The starting design is a 63-residue helical minibinder that lays its fourth helix across a Mce-associated membrane protein from Mumia, with its first helix alongside. Every structure here is a computed model, and every verdict on binding comes from calculation rather than experiment.

Target sequence: MTLIAWLLAVLGILQTADAAPWPERLAELDAARGRAFVQADASLLDRVYVAGSTERRADARLLRRYRDRDLELDQVRLEVRSVVVERRGDRTTVLRVVDRLAPVRVRSPGGRWTTLPADAPTERRVALRRTARGWRIAAIERLAG

Starting design: MKSPKEVLLEIMMEYNPEASEEFKDFENFSLDEIFDKLEKYAVSGYSRQMIRAFVVGYSEENE

Structure prediction before any mutation:
């Protein structure tokens, strides 16, 4: 194995690692977001969002409301219909995503579970940024239907 | 103690601070009517449904 062949093999491995499938990467971020609400743990939002994002702050406020009322959720899971890469750079990626949240169940302490009806899928633009800790959501924009 | 409608409007303003003038007119709508409008103001279906679930849970806690 010549040095050039070894270098090309290493470069190929690095290129493959950088070409991670976006639906799976998004699903990991979405799962961490759901766990933050189920576990009432705002620190998990740091695995979802870039620091200082508007979306992180809004989710943190909502999660604090859940926690302050001791409201329970039994699952929070996104059902993704499509993921299309709209733009990709080395440190930024923009996705167009169609998804919906699976039916959510919520209860107060000692109460019965209430199941929300399923919602229609919606389309959004998700901007991601590569950080030292991995890819994170930087912004979410709902697209008009 | 805040009503479920007041709580919903607070959350909507947190997600959409630039739309606060539009939300002044929402006090005249019923809670169900405001839920129908939430689709326009939530940034994703995830956010919309999580906001909705909170207000539902809050409403039932106070019944």
């Amino acid at each position: 194995m010549t040095l050039i062949a070894w270098l090309l093999a290493v470069l190929g491995i690095l290129q493959t690692a950088d070409a991670a499938p976006w639906p799976e990467r998004l699903a990991e971020l979405d799962a961490a977001r759901g766990r933050a609400f189920v576990q009432a743990d705002a620190s998990l939002l740091d695995r979802v969002y870039v620091a200082g994002s508007t979306e992180r702050r809004a989710d943190a406020r909502l999660l604090r409301r859940y926690r302050d009322r001791d409201l329970e959720l039994d699952q929070v899971r996104l059902e993704v219909r499509s993921v299309v890469v709209e733009r990709r750079g080395d440190r930024t990626t923009v996705l167009r995503v169609v998804d919906r949240l699976a039916p959510v169940r919520v209860r107060s302490p000692g109460g019965r579970w209430t199941t929300l009806p399923a919602d229609a899928p919606t389309e959004r633009r998700v901007a991601l940024r590569r950080t030292a800790r991995g890819w994170r959501i930087a912004a979410i924009e709902r697209l008009a239907g | 103690m805040k009503s479920p409608k007041e709580v919903l409007l607070e959350i909507m303003m947190e997600y959409n601070p630039e739309a606060s003038e539009e939300f002044k007119d929402f006090e005249n709508f019923s809670l169900d009517e405001i839920f129908d409008k939430l689709e326009k103001y939530a940034v994703s279906g995830y956010s919309r449904q999580m906001i909705r679930a909170f207000v539902v849970g809050y409403s039932e806690e106070n019944e």

On the binder's fourth helix, Tyr46, Met50 and Phe54 rest on a largely nonpolar stretch of the target that includes Phe37, Tyr66, Leu71, Val76 and Leu101. Around it, binder glutamates pair with the target's Arg65, Arg69 and Arg142, and binder Arg48 with the target's Asp119. This design is the current lead until a mutant outranks it.

The first mutant combines E14R, R48Y and E61M, replacing residues that form salt bridges with the target's Arg65, Asp119 and Arg69, respectively. It comes out far behind in the prediction. No reliable binding mode emerges, plausibly because these charge pairs vanish together and a new arginine faces an already positive surface.

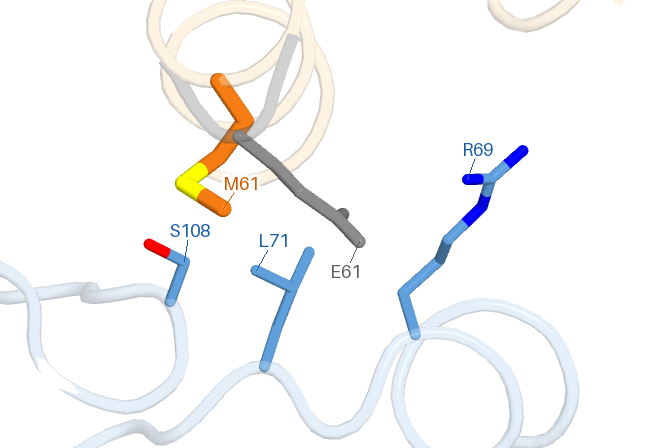
E61M near target Arg69, Leu71 and Ser108, with the mutant overlaid on the earlier pose; old side chains are gray, new ones orange and target residues blue. Throughout, dashed lines are the polar contacts of just the one model drawn; a bond that most other predictions lack is treated as absent in the text.

A53K, F54D and E60A all fall on the fourth helix. Ala53 touches the target's Leu116, Phe54 nestles among its Leu62, Arg65, Tyr66, Arg69 and Leu71, and Glu60 hydrogen-bonds to its Thr114. The calculation strongly disfavors this mutant and cannot place it with confidence. Charges at two nonpolar contacts would be costly to shield from water.

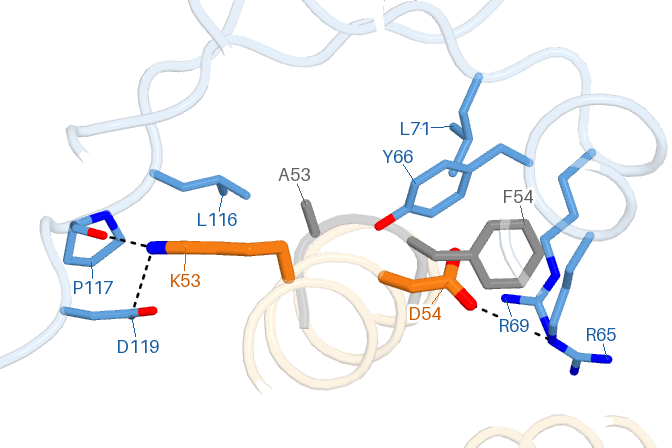
F54D and A53K, with target Tyr66, Leu71 and Leu116.

Next come V43M, S47E and M50F. Val43 lies against the target's Ile140 and pairs backbones with its Arg142, Ser47 hydrogen-bonds to its Arg33, and Met50 reaches its Phe37, Tyr66, Leu73, Val76 and Leu101. Together they are predicted to diminish binding sharply. The binder shifts, Met43 and Glu47 make only glancing contacts, and Phe50 moves toward the target's Leu62, Arg65 and Arg69. A rigid ring may not fit where flexible methionine does.

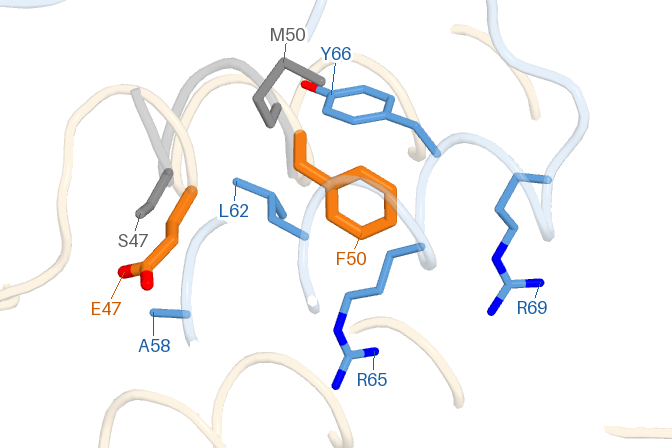
M50F and S47E near target Ala58, Leu62 and Tyr66, with the old binder overlaid on the new pose.

Another mutant carries Y15H, Y46N and R48F. Tyr15 contacts the target's Ala58 and Asp59, Tyr46 covers its Arg33, Val76, Leu78 and Leu101, and Arg48 pairs with its Asp119. By the model, this mutant is much less likely to bind. Its placement is uncertain; small, polar asparagine probably covers the nonpolar patch poorly, and phenylalanine cannot form a salt bridge.

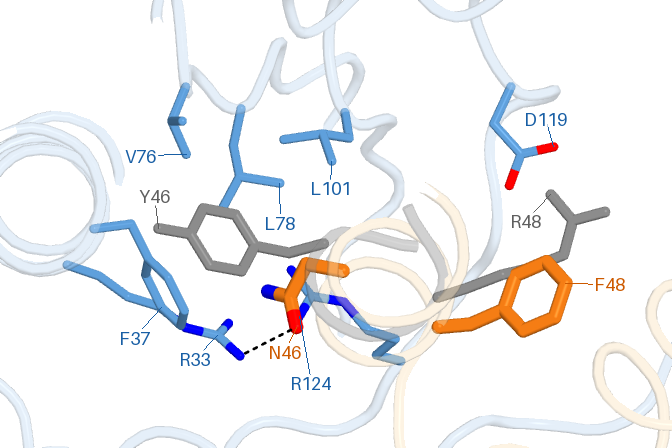
Y46N and R48F, with target Arg33, Val76, Leu101 and Asp119.

Y15S, S44I and E60P replace the same tyrosine at the target's Ala58 and Asp59, a serine against its Arg124, and the glutamate bonded to its Thr114. The prediction puts this combination far behind, without a dependable pose. Proline may disrupt the helix, and isoleucine offers nothing polar to the neighboring arginines.

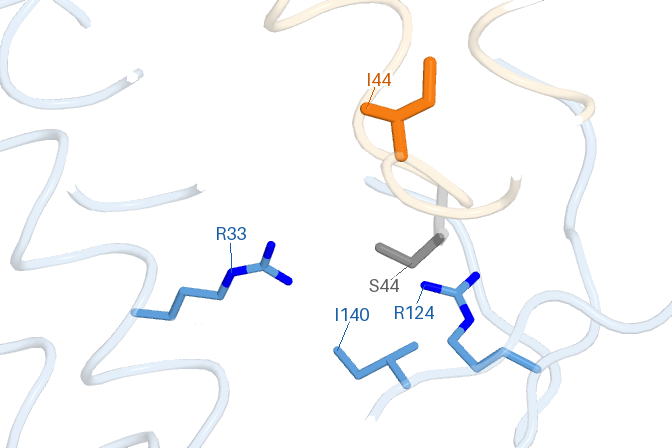
S44I near target Arg33, Arg124 and Ile140, with the mutant overlaid on the earlier pose.

A42P, G45W and Y46F follow. Ala42 grazes the target's Arg142, the Gly45 backbone bonds to its Thr122, and Tyr46 adds hydrogen bonds to the backbone of its Arg33 and Gly34 to its nonpolar packing. Predicted binding is essentially unchanged, and the current lead stays. Phe46 keeps the packing and adds the target's Phe37, while Trp45 meets its Arg100, Leu101 and Asp119. Pro42 makes no lasting contact, and binder Val43 loses its backbone bond. Gains may offset losses, and the tyrosine hydroxyl appears dispensable.

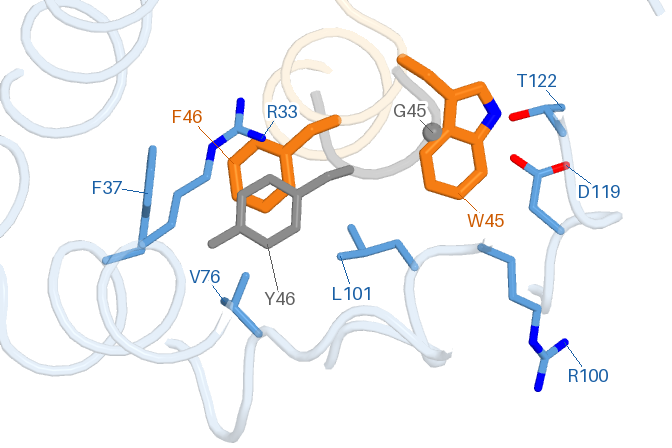
Y46F and G45W, with target Phe37, Val76, Arg100 and Leu101.

Y15Q and R52K alter the tyrosine at the target's Ala58 and Asp59 and an arginine resting on its Leu116. This pair is favored by the calculation, and the mutant becomes the current lead. Gln15 only brushes the target's Ala58, Lys52 still rests on its Leu116, and binder Tyr46 and Ser47 each lose a hydrogen bond. These contacts do not explain the gain.

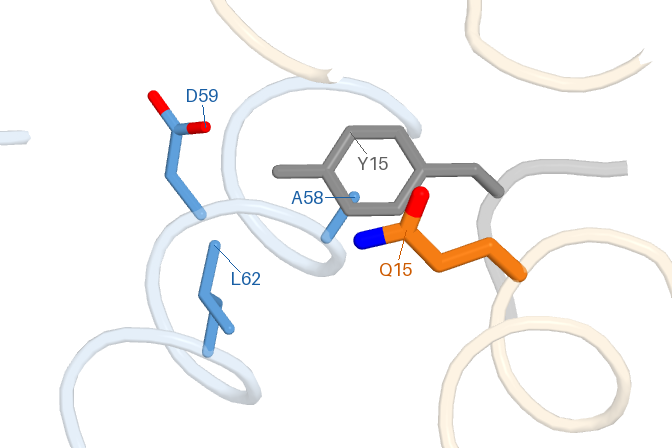
Y15Q, with target Ala58, Asp59 and Leu62.

Onto that background go E14R, E39K and V43M. Glu14 pairs with the target's Arg65, while Glu39 and Val43 make backbone hydrogen bonds with its Arg142. A large loss of binding is predicted. None of the new residues holds a contact, and binder Glu10 also loses the target's Arg65. Turning acids into bases beside arginines probably creates repulsion.

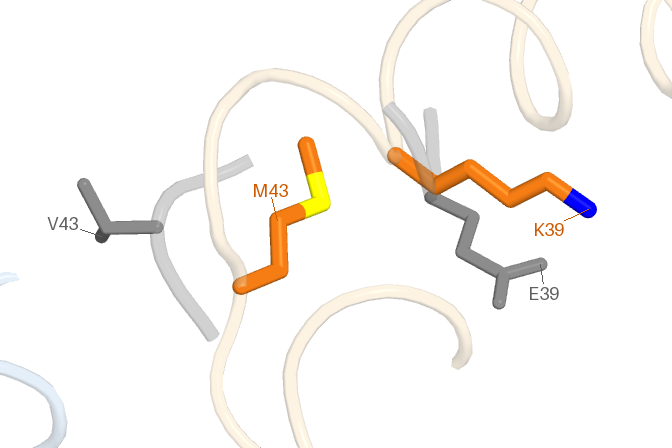
V43M and E39K, with the old binder overlaid on the new pose and no target residue near enough to draw.

The next mutant has V43K, Y46L and F54Y. Val43 pairs backbones with the target's Arg142, Tyr46 covers the patch around its Val76, and Phe54 sits among its Leu62, Arg65, Tyr66, Arg69 and Leu71. It comes out ahead in the prediction and takes over as the current lead. Lys43 forms a salt bridge with the target's Glu55 and lies against its Ile140, Leu46 adds its Phe37, and Tyr54 keeps most of the old ring's contacts. Binder Ser44 and Ser47 gain hydrogen bonds to the target's Arg33. The new charge pair and preserved nonpolar cover may both help, though their shares cannot be separated.

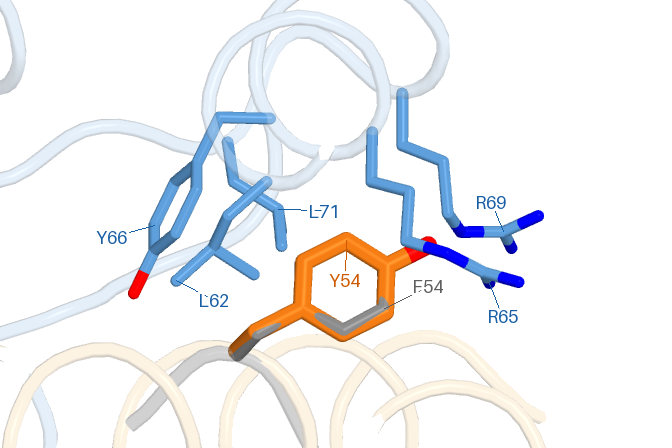
F54Y, with target Leu62, Arg65, Tyr66, Arg69 and Leu71.

M1R, R48L and Q49N change a terminal methionine with no stable contact, the arginine paired with the target's Asp119, and a glutamine that touches its Leu101, Leu116 and Asp119 and bonds to its Pro117 backbone. The mutant is heavily disfavored by the calculation. Arg1 approaches the target's like-charged Arg69, Leu48 loses contact, and Asn49 bonds to its Asp119 instead of Pro117. Binder Lys43 also loses its salt bridge, so poorer charge pairing is a likely cause.

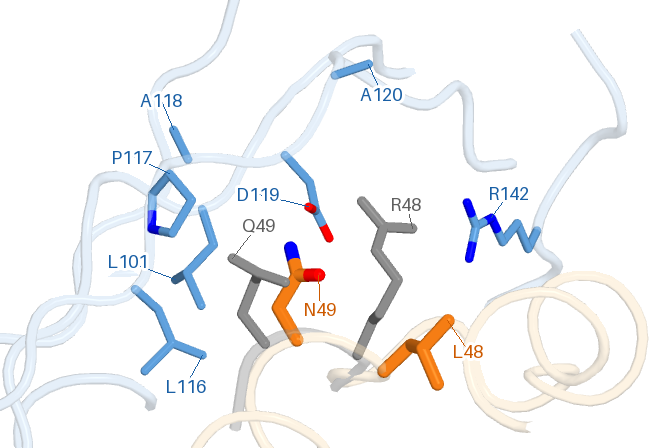
Q49N and R48L, with target Leu101, Pro117 and Asp119.

E39D, K43R and K52E alter residues that, in the current lead, form salt bridges with the target's Arg142, Glu55 and Asp119, respectively. The model rates this mutant far less likely to bind. Asp39 keeps its partner, but Arg43 trades its salt bridge for packing on the target's Thr54 and Ala58, and Glu52 faces the like charge of its Asp119. That repulsion may contribute, and arginine does not seem to stand in for lysine at 43.

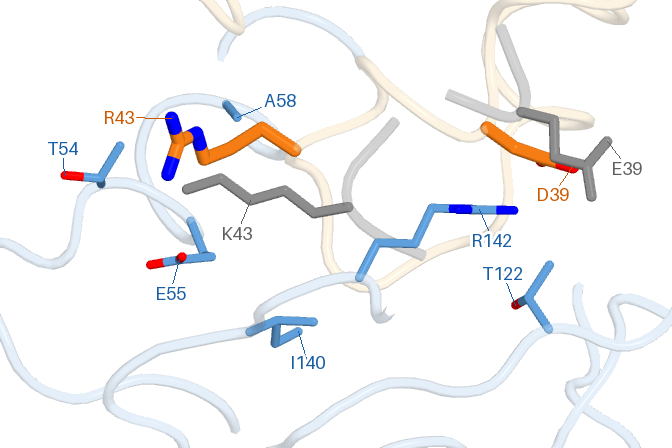
K43R and E39D, with target Thr54, Glu55, Ala58 and Arg142.

With K43L, I51V and Y54R, the residues replaced are the lysine paired with the target's Glu55, an isoleucine skimming its Leu62, and the ring lodged by its Tyr66 and Leu71. Predicted binding drops steeply, and no credible complex results. Leucine cannot pair with an acid, and Arg54 would put a positive charge between the target's Arg65 and Arg69.

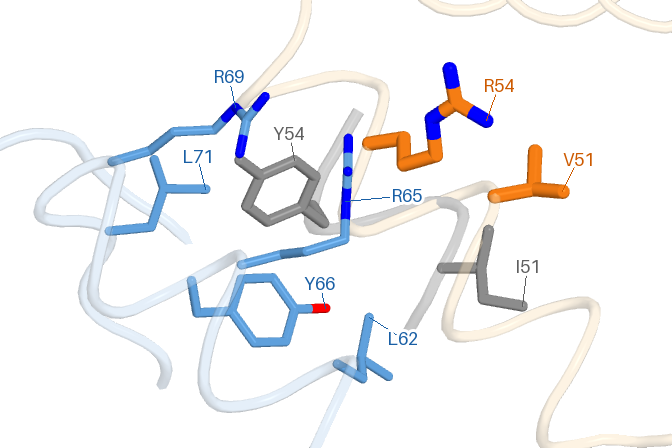
Y54R and I51V, with target Leu62, Arg65, Tyr66 and Arg69.

I11Q, M50W and Y54I are then tried together. Ile11 leans on the target's Leu62 and Arg65, Met50 on its Phe37, Val76 and Val104, and Tyr54 on the surface around its Tyr66. This mutant falls far behind in the prediction, with no settled pose. Tryptophan may be too bulky at 50, echoing phenylalanine, while isoleucine lacks the flat face of a ring at 54.

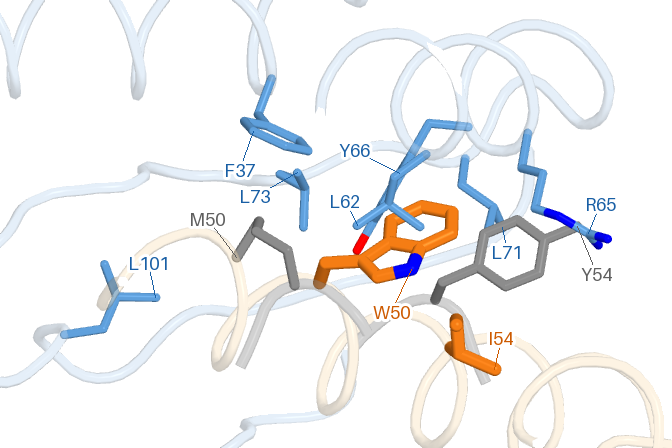
M50W and Y54I near target Phe37, Tyr66 and Leu73, with the mutant overlaid on the earlier pose.

I11M and R48Y revisit the isoleucine on the target's Leu62 and Arg65 and the arginine at its Asp119. They are predicted to diminish binding. Met11 keeps only the target's Arg65, and Tyr48 scarcely reaches its Asp119. Losing that salt bridge is a plausible cause, since every mutant that replaces Arg48 falls behind.

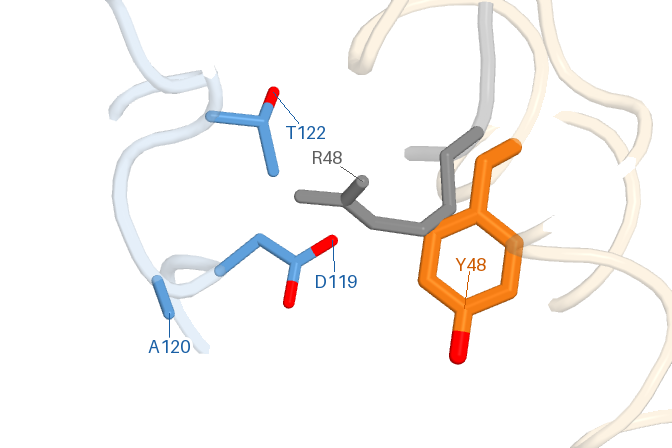
R48Y, with target Asp119, Ala120 and Thr122.

E39S and K43E replace the salt-bridge partners of the target's Arg142 and Glu55. The calculation disfavors the pair. Ser39 retains only a backbone hydrogen bond, while Glu43 finds the target's Arg33 but sits near its acidic Asp59; binder Lys52 also loses its salt bridge. The new pairing apparently does not repay these costs.

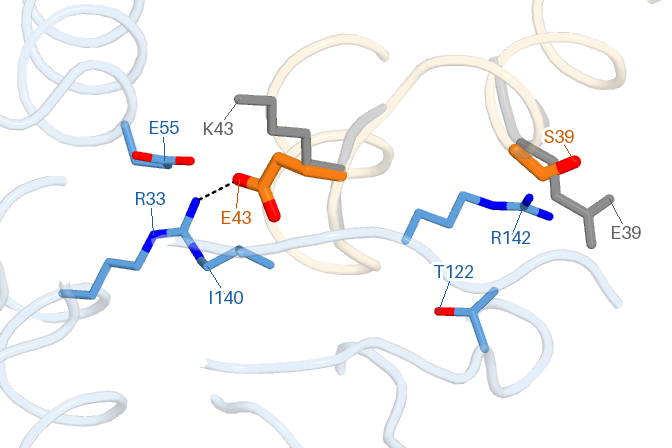
K43E and E39S, with target Arg33, Glu55, Ile140 and Arg142.

F23I, S44D and G57A change a phenylalanine with no lasting target contact, a serine hydrogen-bonded to the target's Arg33, and a glycine just within reach of its Leu71 and Val106. The combination is predicted to boost binding and becomes the current lead. Asp44 bridges the target's Arg33 and Arg124, Ala57 packs against its Leu71 and Val106, and Ile23 stays off the interface. Binder Lys43 gains a salt bridge to the target's Asp59, though it also nears its Arg33. An acid between two arginines and a helix-favoring methyl group in a small gap could both contribute.

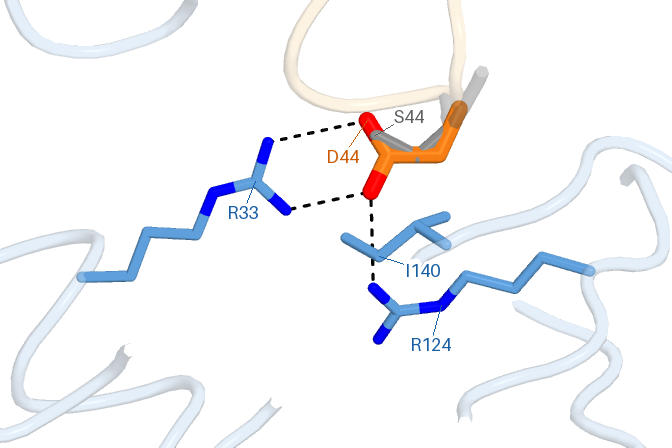
S44D, with target Arg33, Arg124 and Ile140.

E14F and E39Q remove the glutamate paired with the target's Arg65 and the one whose backbone bonds to its Arg142. By the model, the mutant is less likely to bind. Phe14 rests on the target's Arg61, and Gln39 hardly reaches its Arg142. Packing seems a poor exchange for negative charge beside these arginines.

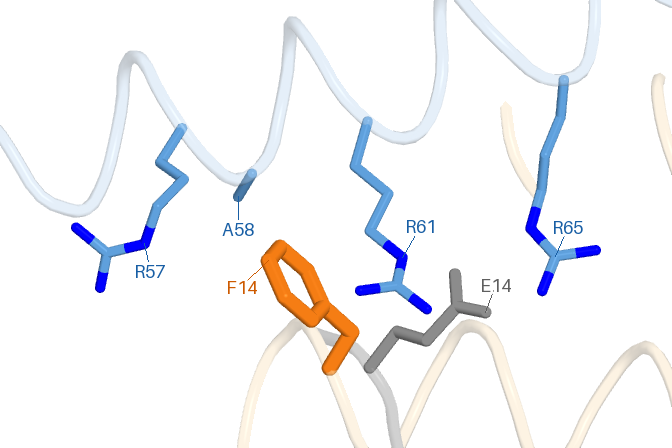
E14F, with target Arg57, Ala58, Arg61 and Arg65.

The best design overall is therefore the one that gained F23I, S44D and G57A while carrying forward Y15Q, R52K, V43K, Y46L and F54Y. It comes out far ahead of the start in the prediction, with a confidently modelled interface.

Final design: MKSPKEVLLEIMMEQNPEASEEIKDFENFSLDEIFDKLEKYAKDGLSRQMIKAYVVAYSEENE

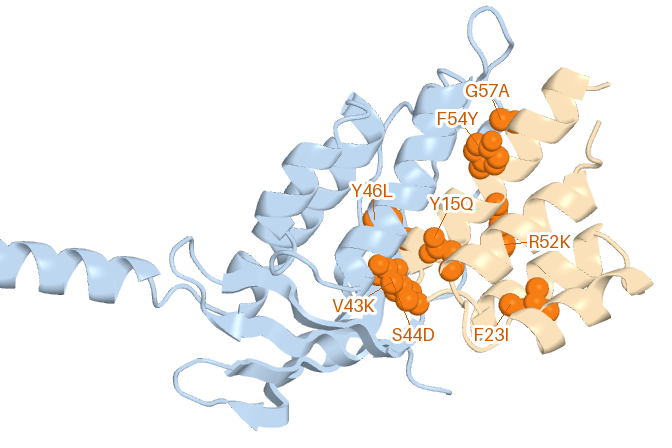
The whole final complex, with the target pale blue, the binder pale orange and side chains that differ from the start as orange spheres.

Because substitutions always came in groups, what this target wants at any one position remains an inference. The predictions favor a nonpolar face on the binder's fourth helix: leucine or an aromatic ring at 46, flexible methionine at 50, tyrosine or phenylalanine at 54, and alanine at 53 and 57. Around it they favor matched charges, with binder Glu14, Glu39, Asp44 and Glu61 near the target's arginines, Lys43 toward its Glu55 and Asp59, and Arg48 and Lys52 toward its Asp119. The best design also keeps binder Ile11, Gln49 and Glu60, and has glutamine at 15. The calculations disfavor mutants with large rings at 50, a small polar residue at 46, charge at 53 or 54, proline in the binding helix, or reversed or neutralized charges at the rim.